User: How can a binder grip a site where exposed aromatic and aliphatic side chains lie among positively charged arginines and lysines? My target is an AlpA family phage regulatory protein from Brucella, and my design is a 91-residue minibinder.

Target: MPLLRYIGRQLIDCRNGEVMSKSVNSIKSLISIREVCSITSFSRSTLWKKVKEGAFPKPISLSDDGIRKAFVSDEVQAWIDDRISLRDQKDAA

Starting binder: GPPTEEDVYEFILWAIGELLDRGLEPKAENFEPYLEEIARFFMESPLPEDVLYSIIRAAFRAAGVYNAERVYEVANRIKEIIRELRRRLAQ

Co-folded model of the target and the binder:
């Protein structure tokens, strides 16, 4: 089984210390509300408010009734990257 | 603005959804990690405490997990926390 690692939008296949880049379909990882709160340090209420305000990626429904929700990991990462980029732009001013 | 009744309902639904994702029944014991956050969120609203039971009941029904005893237990636990938090703020 090759050792797989994400770098950006590319999946890199690593075997026995060699790095072999190959094009693979993006595999979306879903993370729970709890995991997002841990990653971002948001309280659940802060996360809820940011989603409602459009200031954070919206979750997707895991069930037809819409009760069970999860976030797309890549979207959460992109949001974090945008926050870092905004900080770096402000510090350069 | 402050949370509306619908906002509180949706916030409680998030908690129920998380329990269901973990394969947990929505009883008071399993709600323990969420109770204070729900209480504080409700307290940001101008809603009277006596509507909390009906909001929780609506959320349980929407999630297909309605049980009158469980709704009552969760509502009472949240009300206890609200009263404790209000007592601290009145100091």
């Amino acid at each position: 089984m090759p050792l797989l690692r994400y770098i950006g939008r590319q999946l890199i296949d690593c075997r026995n210390g060699e790095v072999m880049s190959k094009s693979v379909n993006s595999i979306k990882s879903l993370i729970s509300i709890r995991e997002v709160c841990s990653i971002t340090s948001f309280s659940r209420s802060t996360l809820w408010k940011k989603v409602k305000e459009g200031a954070f990626p919206k979750p997707i429904s895991l069930s037809d009734d819409g009760i069970r929700k999860a976030f797309v990991s890549d979207e959460v990462q992109a949001w974090i990257d945008d926050r870092i980029s905004l900080r770096d732009q402000k510090d350069a001013a | 603005g402050p949370p509306t009744e619908e906002d509180v309902y949706e916030f409680i639904l998030w908690a129920i959804g998380e329990l269901l994702d973990r394969g947990l029944e929505p009883k008071a014991e399993n709600f323990e990690p969420y109770l204070e956050e729900i209480a504080r969120f409700f307290m940001e609203s101008p809603l009277p405490e006596d509507v909390l039971y009906s909001i929780i009941r609506a959320a349980f029904r929407a999630a297909g997990v309605y049980n009158a005893e469980r709704v009552y237990e969760v509502a009472n636990r949240i009300k206890e926390i609200i009263r404790e938090l209000r007592r601290r703020l009145a100091q």

Reply: It has to cover the greasy groups while accommodating the charges. Binder helix 1 lies against target Ile33, Leu47, Trp48 and Ile67, while helix 2 meets target Arg44, Ser45, Trp48 and Lys49. All structures and binding effects here are computed from modelled interfaces, not measured.

User: In the binder, Phe11 touches target Arg44, Ser45 and Trp48, Trp14 touches target Ile33, Leu47 and Trp48, and Tyr34 meets target Arg44. Does the Phe11Trp, Trp14Tyr, Tyr34Asp mutant enhance binding?

Reply: No, it greatly reduces predicted binding, so the starting design remains the current lead. No reliable bound arrangement emerges. Reshaping two neighbouring aromatics on helix 1 may spoil the fit, but Asp34 could also contribute.

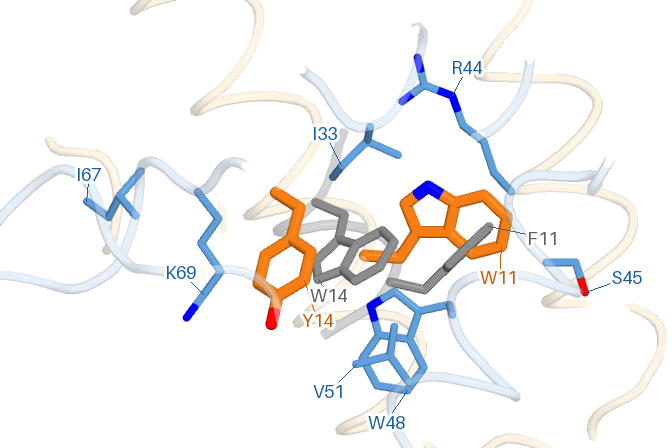
Trp14Tyr and Phe11Trp near target Ile33, Arg44 and Trp48, with old side chains gray, new ones orange and target residues blue. Only one of the repeated predictions is pictured each time, with dashes for its possible hydrogen bonds; only those that persist from model to model count as bonds in the text.

User: Binder Phe11, Tyr34 and Glu37 all touch target Arg44, with Glu37 forming a salt bridge and a hydrogen bond to its backbone. With Phe11Leu, Tyr34Glu and Glu37Asp, does the binder still hold on as well?

Reply: Yes, and it is predicted to hold better, becoming the current lead. Leu11 keeps the same partners. On helix 2, Glu34 takes over the salt bridge, while the shorter Asp37 hydrogen-bonds to target Ser43 and Ser45. This division of polar work plausibly helps, though no mutation is isolated.

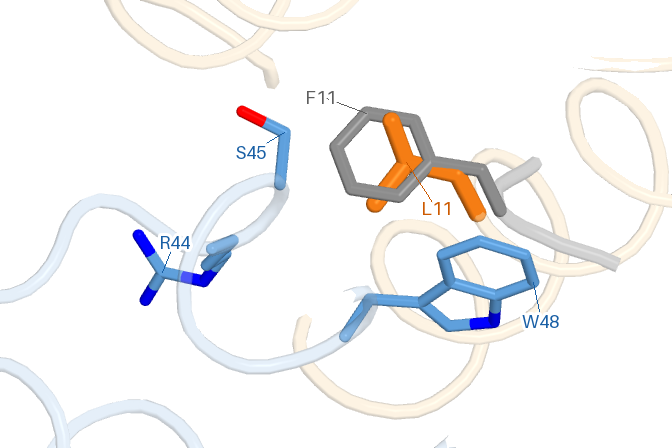
Phe11Leu beside target Arg44, Ser45 and Trp48.

User: Binder Asp21 pairs with target Arg68, and binder Arg22 sits near the like-charged target Arg34. What's the binding verdict on Asp21Ser with Arg22Glu?

Reply: Indifferent: no real predicted change, and neither is kept. Glu22 gains a salt bridge to target Arg34, while Ser21 only grazes target Arg68. Gaining one ion pair may offset losing the other.

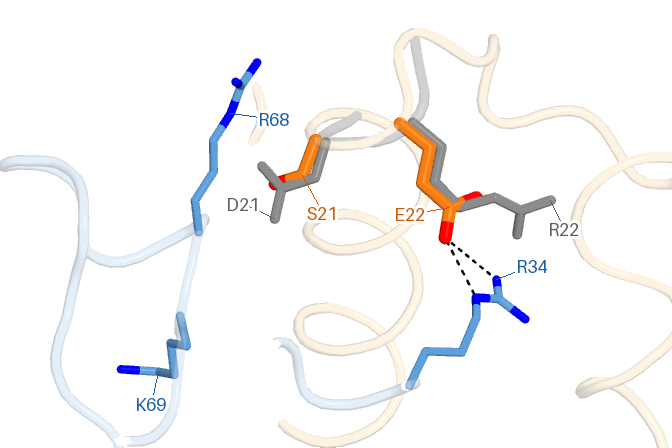
Asp21Ser and Arg22Glu with target Arg34, Arg68 and Lys69.

User: Binder Trp14 nestles among target Ile33, Leu47, Trp48 and Lys69, Asp21 pairs with target Arg68, and Ile56 on helix 3 has no lasting target contact. Say whether combining Trp14Phe, Asp21Ser and Ile56Val hurts or helps.

Reply: It hurts badly in the prediction, and the current lead stays. The binder cannot be placed reliably. A smaller ring might underfill the hydrophobic patch, though the other mutations cloud that reading.

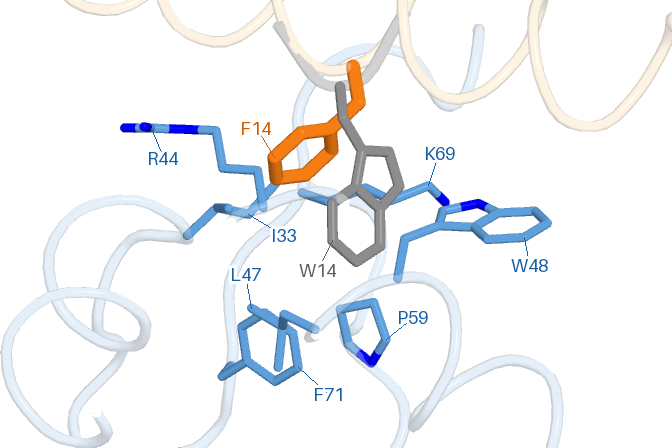
Trp14Phe, overlaid on the earlier pose, among target Ile33, Leu47 and Trp48.

User: Should Trp14Phe, in that same patch, plus Ile81Val, at a helix 4 position without steady target contact, be considered a gain-of-binding mutant?

Reply: No, it loses much of its predicted binding and is dropped. Phe14 keeps the tryptophan's partners, although binder Glu18 loses a hydrogen bond to the backbone of target Arg34. These contacts hardly explain so large a loss; looser packing is one possibility.

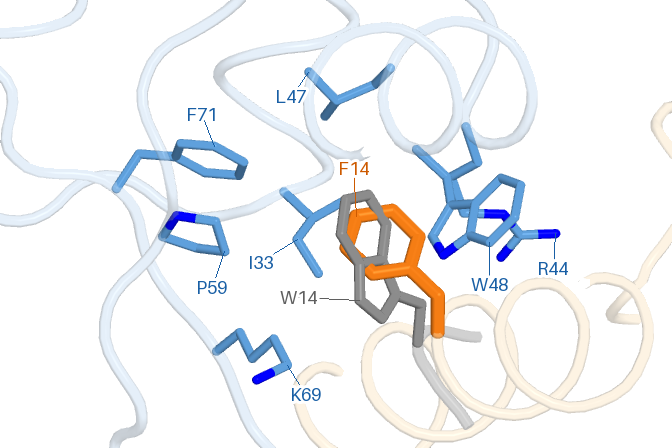
Trp14Phe with target Ile33, Leu47, Trp48 and Lys69.

User: Binder Leu11 touches target Arg44 and Ser45, and shares target Trp48 with binder Trp14. Does Leu11Phe with Trp14Phe enhance binding?

Reply: No, computed binding falls sharply, so the current lead stands. Phe11 keeps the same partners, while Phe14 trades target Lys69 for Phe71. Binder Asp37 gains a salt bridge to target Arg44 but loses hydrogen bonds to target Ser43 and the Ser45 backbone. The two rings may seat the helices less favorably.

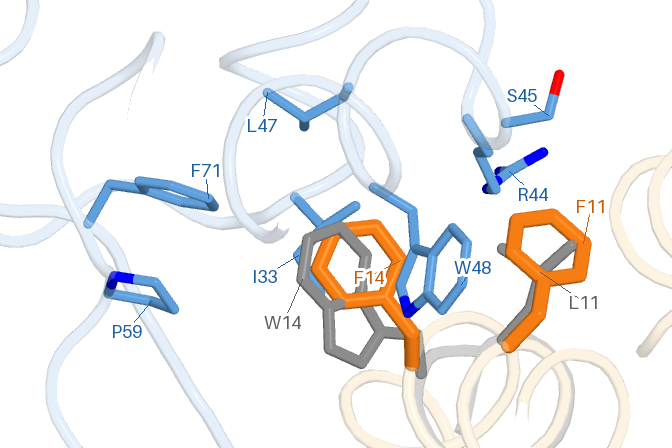
Trp14Phe and Leu11Phe near target Arg44, Trp48 and Phe71.

User: Take just Trp14Phe and Asp21Ser, changing the ring against target Leu47 and the acid paired with target Arg68. Does this mutant hold on as well as before?

Reply: No, it is predicted to hold far less well, finds no dependable placement and is discarded. Since Asp21Ser is tolerated alongside Arg22Glu, suspicion falls on the smaller ring, though the potentially compensating Glu22 is absent here.

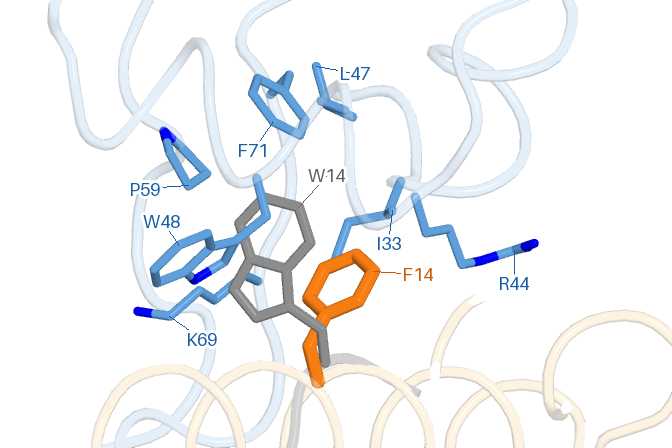
Trp14Phe, superimposed on the earlier pose, beside target Ile33, Leu47 and Trp48.

User: Binder Glu10 rests on target Trp48, and binder Glu44 forms a salt bridge with target Lys49. What's the verdict on Glu10Arg with Glu44Asp?

Reply: Unfavorable: much weaker predicted binding, so neither carries forward. Arg10 still touches target Trp48, but the shorter Asp44 loses the bridge. Adding positive charge near a basic surface probably compounds that loss.

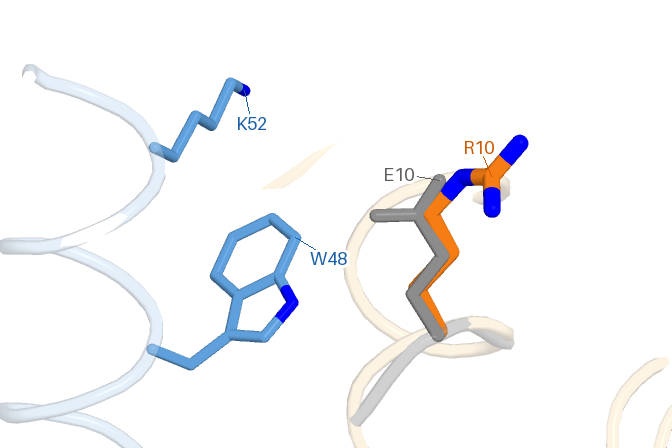
Glu10Arg beside target Trp48 and Lys52.

User: Binder Leu11 lies against target Arg44, Ser45 and Trp48, Leu20 brushes target Ile67 and Arg68, and Glu44 pairs with target Lys49. Say whether Leu11Asn, Leu20Ser and Glu44Leu together hurt or help.

Reply: They hurt predicted binding severely, leaving the current lead unchanged. Asn11 hydrogen-bonds to target Arg44 and Ser45, Ser20 touches target Arg68, and Leu44 has no steady partner. The new hydrogen bonds apparently cannot repay the lost salt bridge and nonpolar cover on target Trp48.

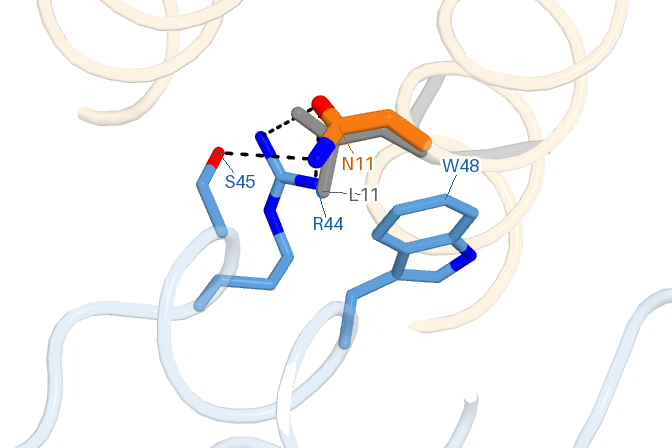
Leu11Asn with target Arg44, Ser45 and Trp48.

User: Binder Glu10 and Leu11 both touch target Trp48, while Arg22 lies near target Arg34. Should Glu10Arg, Leu11Phe and Arg22Ser count as a gain-of-binding mutant?

Reply: No, it loses heavily in predicted binding and is set aside, with no trustworthy geometry to inspect. Arg10 and Phe11 each appear in another weakened mutant, so either may outweigh any relief from removing the charge of Arg22.

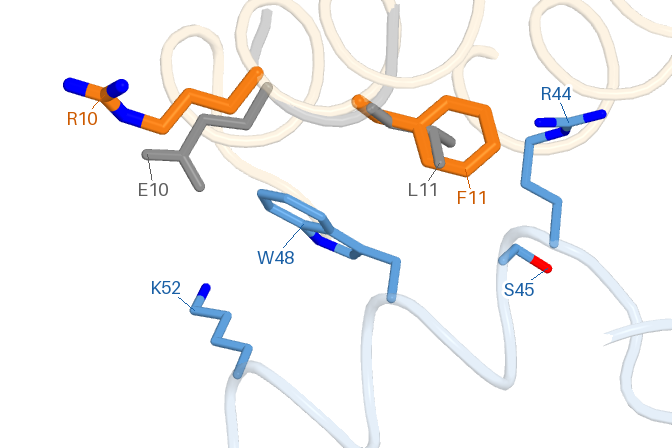
Leu11Phe and Glu10Arg near target Arg44, Trp48 and Lys52.

User: Binder Glu10 touches target Trp48, and binder Glu18 and Glu34 both form salt bridges with target Arg44. Does the Glu10Leu, Glu18Lys, Glu34Lys mutant enhance binding?

Reply: No, it drastically reduces modelled binding and is not kept. The complex is too uncertain to read, but replacing both acids around an arginine with lysines likely turns attraction into repulsion.

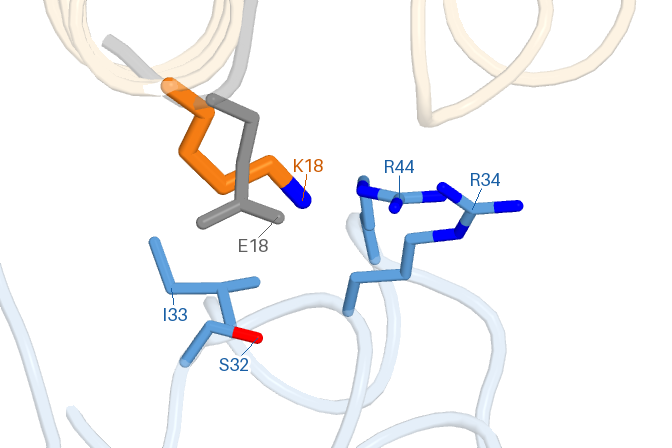
Glu18Lys, overlaid on the earlier pose, near target Ile33, Arg34 and Arg44.

User: Binder Asp7 touches target Trp48 and pairs with target Lys52. Binder Glu18, besides bridging to target Arg44, hydrogen-bonds to the target backbone at Ile33 and Arg34. Does Asp7Leu with Glu18Thr hold on as well?

Reply: No, its predicted hold is far weaker, so the current lead remains. Leu7 still touches target Trp48, and Thr18 touches target Ile33 and hydrogen-bonds to target Arg44. Both salt bridges and those backbone bonds disappear, suggesting that neutral contacts are poor substitutes here.

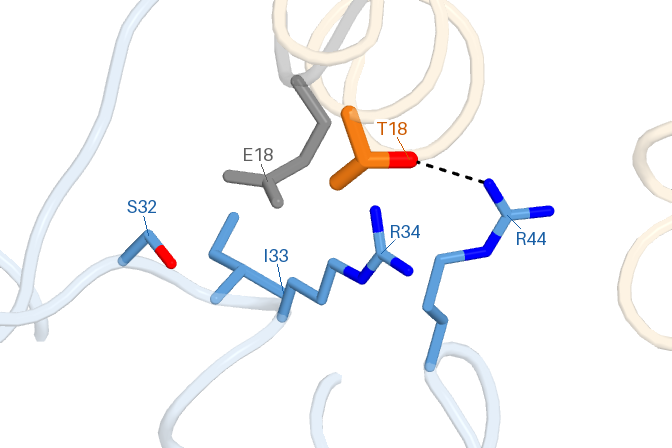
Glu18Thr with target Ile33, Arg34 and Arg44.

User: Binder Gly17 skims target Ile67, while binder Glu18 and Glu44 pair with target Arg44 and Lys49, respectively. What's the verdict on Gly17Met, Glu18Ile and Glu44His?

Reply: Unfavorable: far weaker computed binding, with no settled placement, and none is retained. Removing two acids may be enough to explain it, and methionine might also crowd the target loop around Ile67.

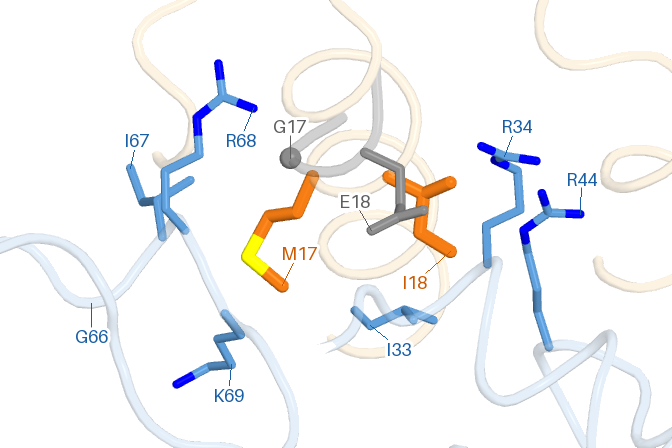
Glu18Ile and Gly17Met near target Ile33, Arg44 and Ile67.

User: Binder Asp7 pairs with target Lys52, Phe41 covers target Ser45, Trp48 and Lys49, and Ala62 grazes target Ile67. Say whether Asp7Glu, Phe41Gln and Ala62Gly hurt or help.

Reply: Together they hurt predicted binding greatly and are dropped. Gln41 hydrogen-bonds to target Ser45 and Lys49 but leaves target Trp48. The salt bridges from binder positions 7 and 44 vanish, while Gly62 stays marginal. Lost aromatic packing and ion pairing probably both matter.

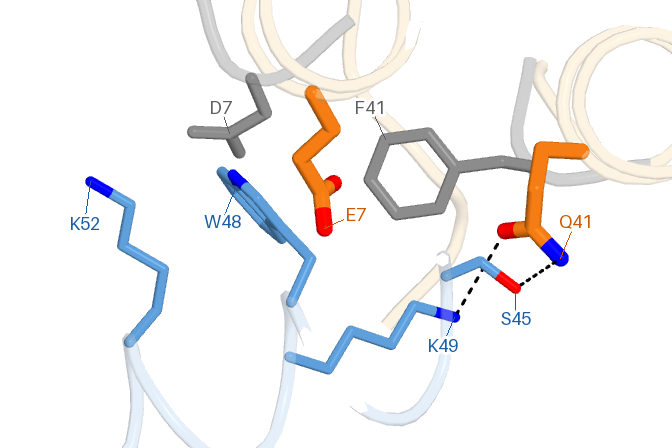
Phe41Gln and Asp7Glu with target Ser45, Trp48, Lys49 and Lys52.

User: Binder Trp14 contacts target Ile33, Leu47, Trp48 and Lys69, while its neighbour Ala15 has no steady target partner. Should Trp14Phe with Ala15Ile be considered a gain-of-binding mutant?

Reply: Yes, it gains predicted binding and becomes the current lead. Phe14 keeps those partners, and Ile15 rests against target Arg44, which also gains a hydrogen bond to the backbone of binder Asn30. Every earlier Phe14 mutant fares badly, so isoleucine's added bulk plausibly compensates for the smaller ring. Its effect beside Trp14 is unknown.

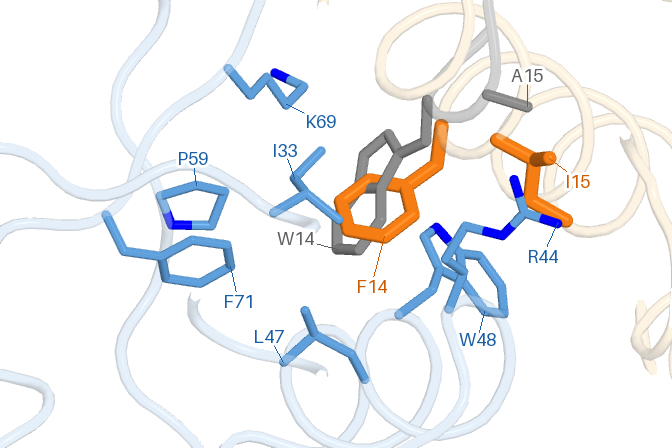
Trp14Phe and Ala15Ile among target Ile33, Arg44, Leu47 and Trp48.

User: Binder Glu10 now touches target Trp48 and pairs with target Lys52, Leu20 brushes target Ile67 and Arg68, and Asp37 hydrogen-bonds to target Ser45. Does the Glu10Lys, Leu20Tyr, Asp37Glu mutant enhance binding?

Reply: No, predicted binding drops steeply, and the current lead stays. Tyr20 lies against both loop residues, but Lys10 forfeits the salt bridge. Glu37 switches to target Arg44, which loses its hydrogen bonds to the binder backbone at Asn30 and Glu32. The charge reversal and disturbed arginine network are likely costs.

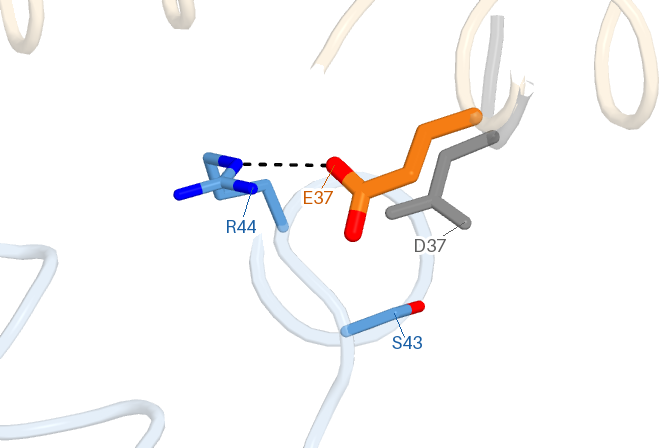
Asp37Glu near target Ser43 and Arg44, with the old binder overlaid on the new pose.

User: Binder Glu18 pairs with target Arg44, Arg22 touches target Arg34, and Asp37 bonds to target Ser45. With Glu18Gln, Arg22Tyr and Asp37Glu, does the binder still hold on as well?

Reply: No, it is expected to hold far less well and is not adopted. No credible complex emerges. Neutralizing Glu18 is a plausible cause, since every mutant replacing it fares poorly, though always alongside other mutations.

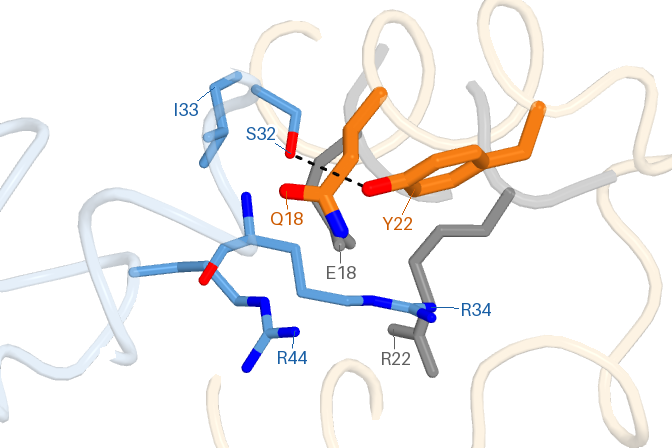
Glu18Gln and Arg22Tyr near target Ile33, Arg34 and Arg44.

User: Which design is best overall?

Reply: The one carrying Phe11Leu, Trp14Phe, Ala15Ile, Tyr34Glu and Glu37Asp. Its predicted binding is far better than the starting design's, and its interface is modelled with confidence.

Final binder: GPPTEEDVYELILFIIGELLDRGLEPKAENFEPELEDIARFFMESPLPEDVLYSIIRAAFRAAGVYNAERVYEVANRIKEIIRELRRRLAQ

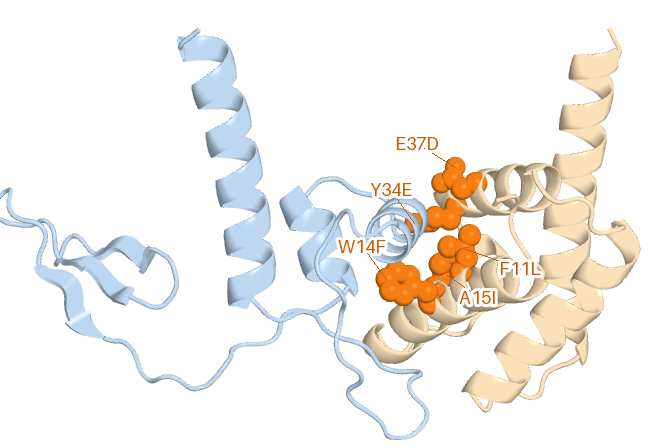
The final complex, with the target pale blue, the binder pale orange and side chains differing from the start as orange spheres.

User: What does this target want from a binder?

Reply: The predictions favor a fitted hydrophobic centre edged with acids. Binder Leu11, Phe14 and Phe41 cover target Trp48, Phe14 also reaches target Ile33 and Leu47, and Ile15 supports target Arg44. Binder Glu18 and Glu34 pair with that arginine, while the short Asp37 hydrogen-bonds to target Ser45. At the rim, binder Asp7 and Glu10 meet target Lys52, and Asp21 meets target Arg68.

They disfavor positive charge at binder positions 10, 18 and 34, losing the acid at 18, polar replacements at 11 and 41, and shrinking Trp14 without added bulk beside it. Because the mutations come in groups, each of these preferences remains an inference.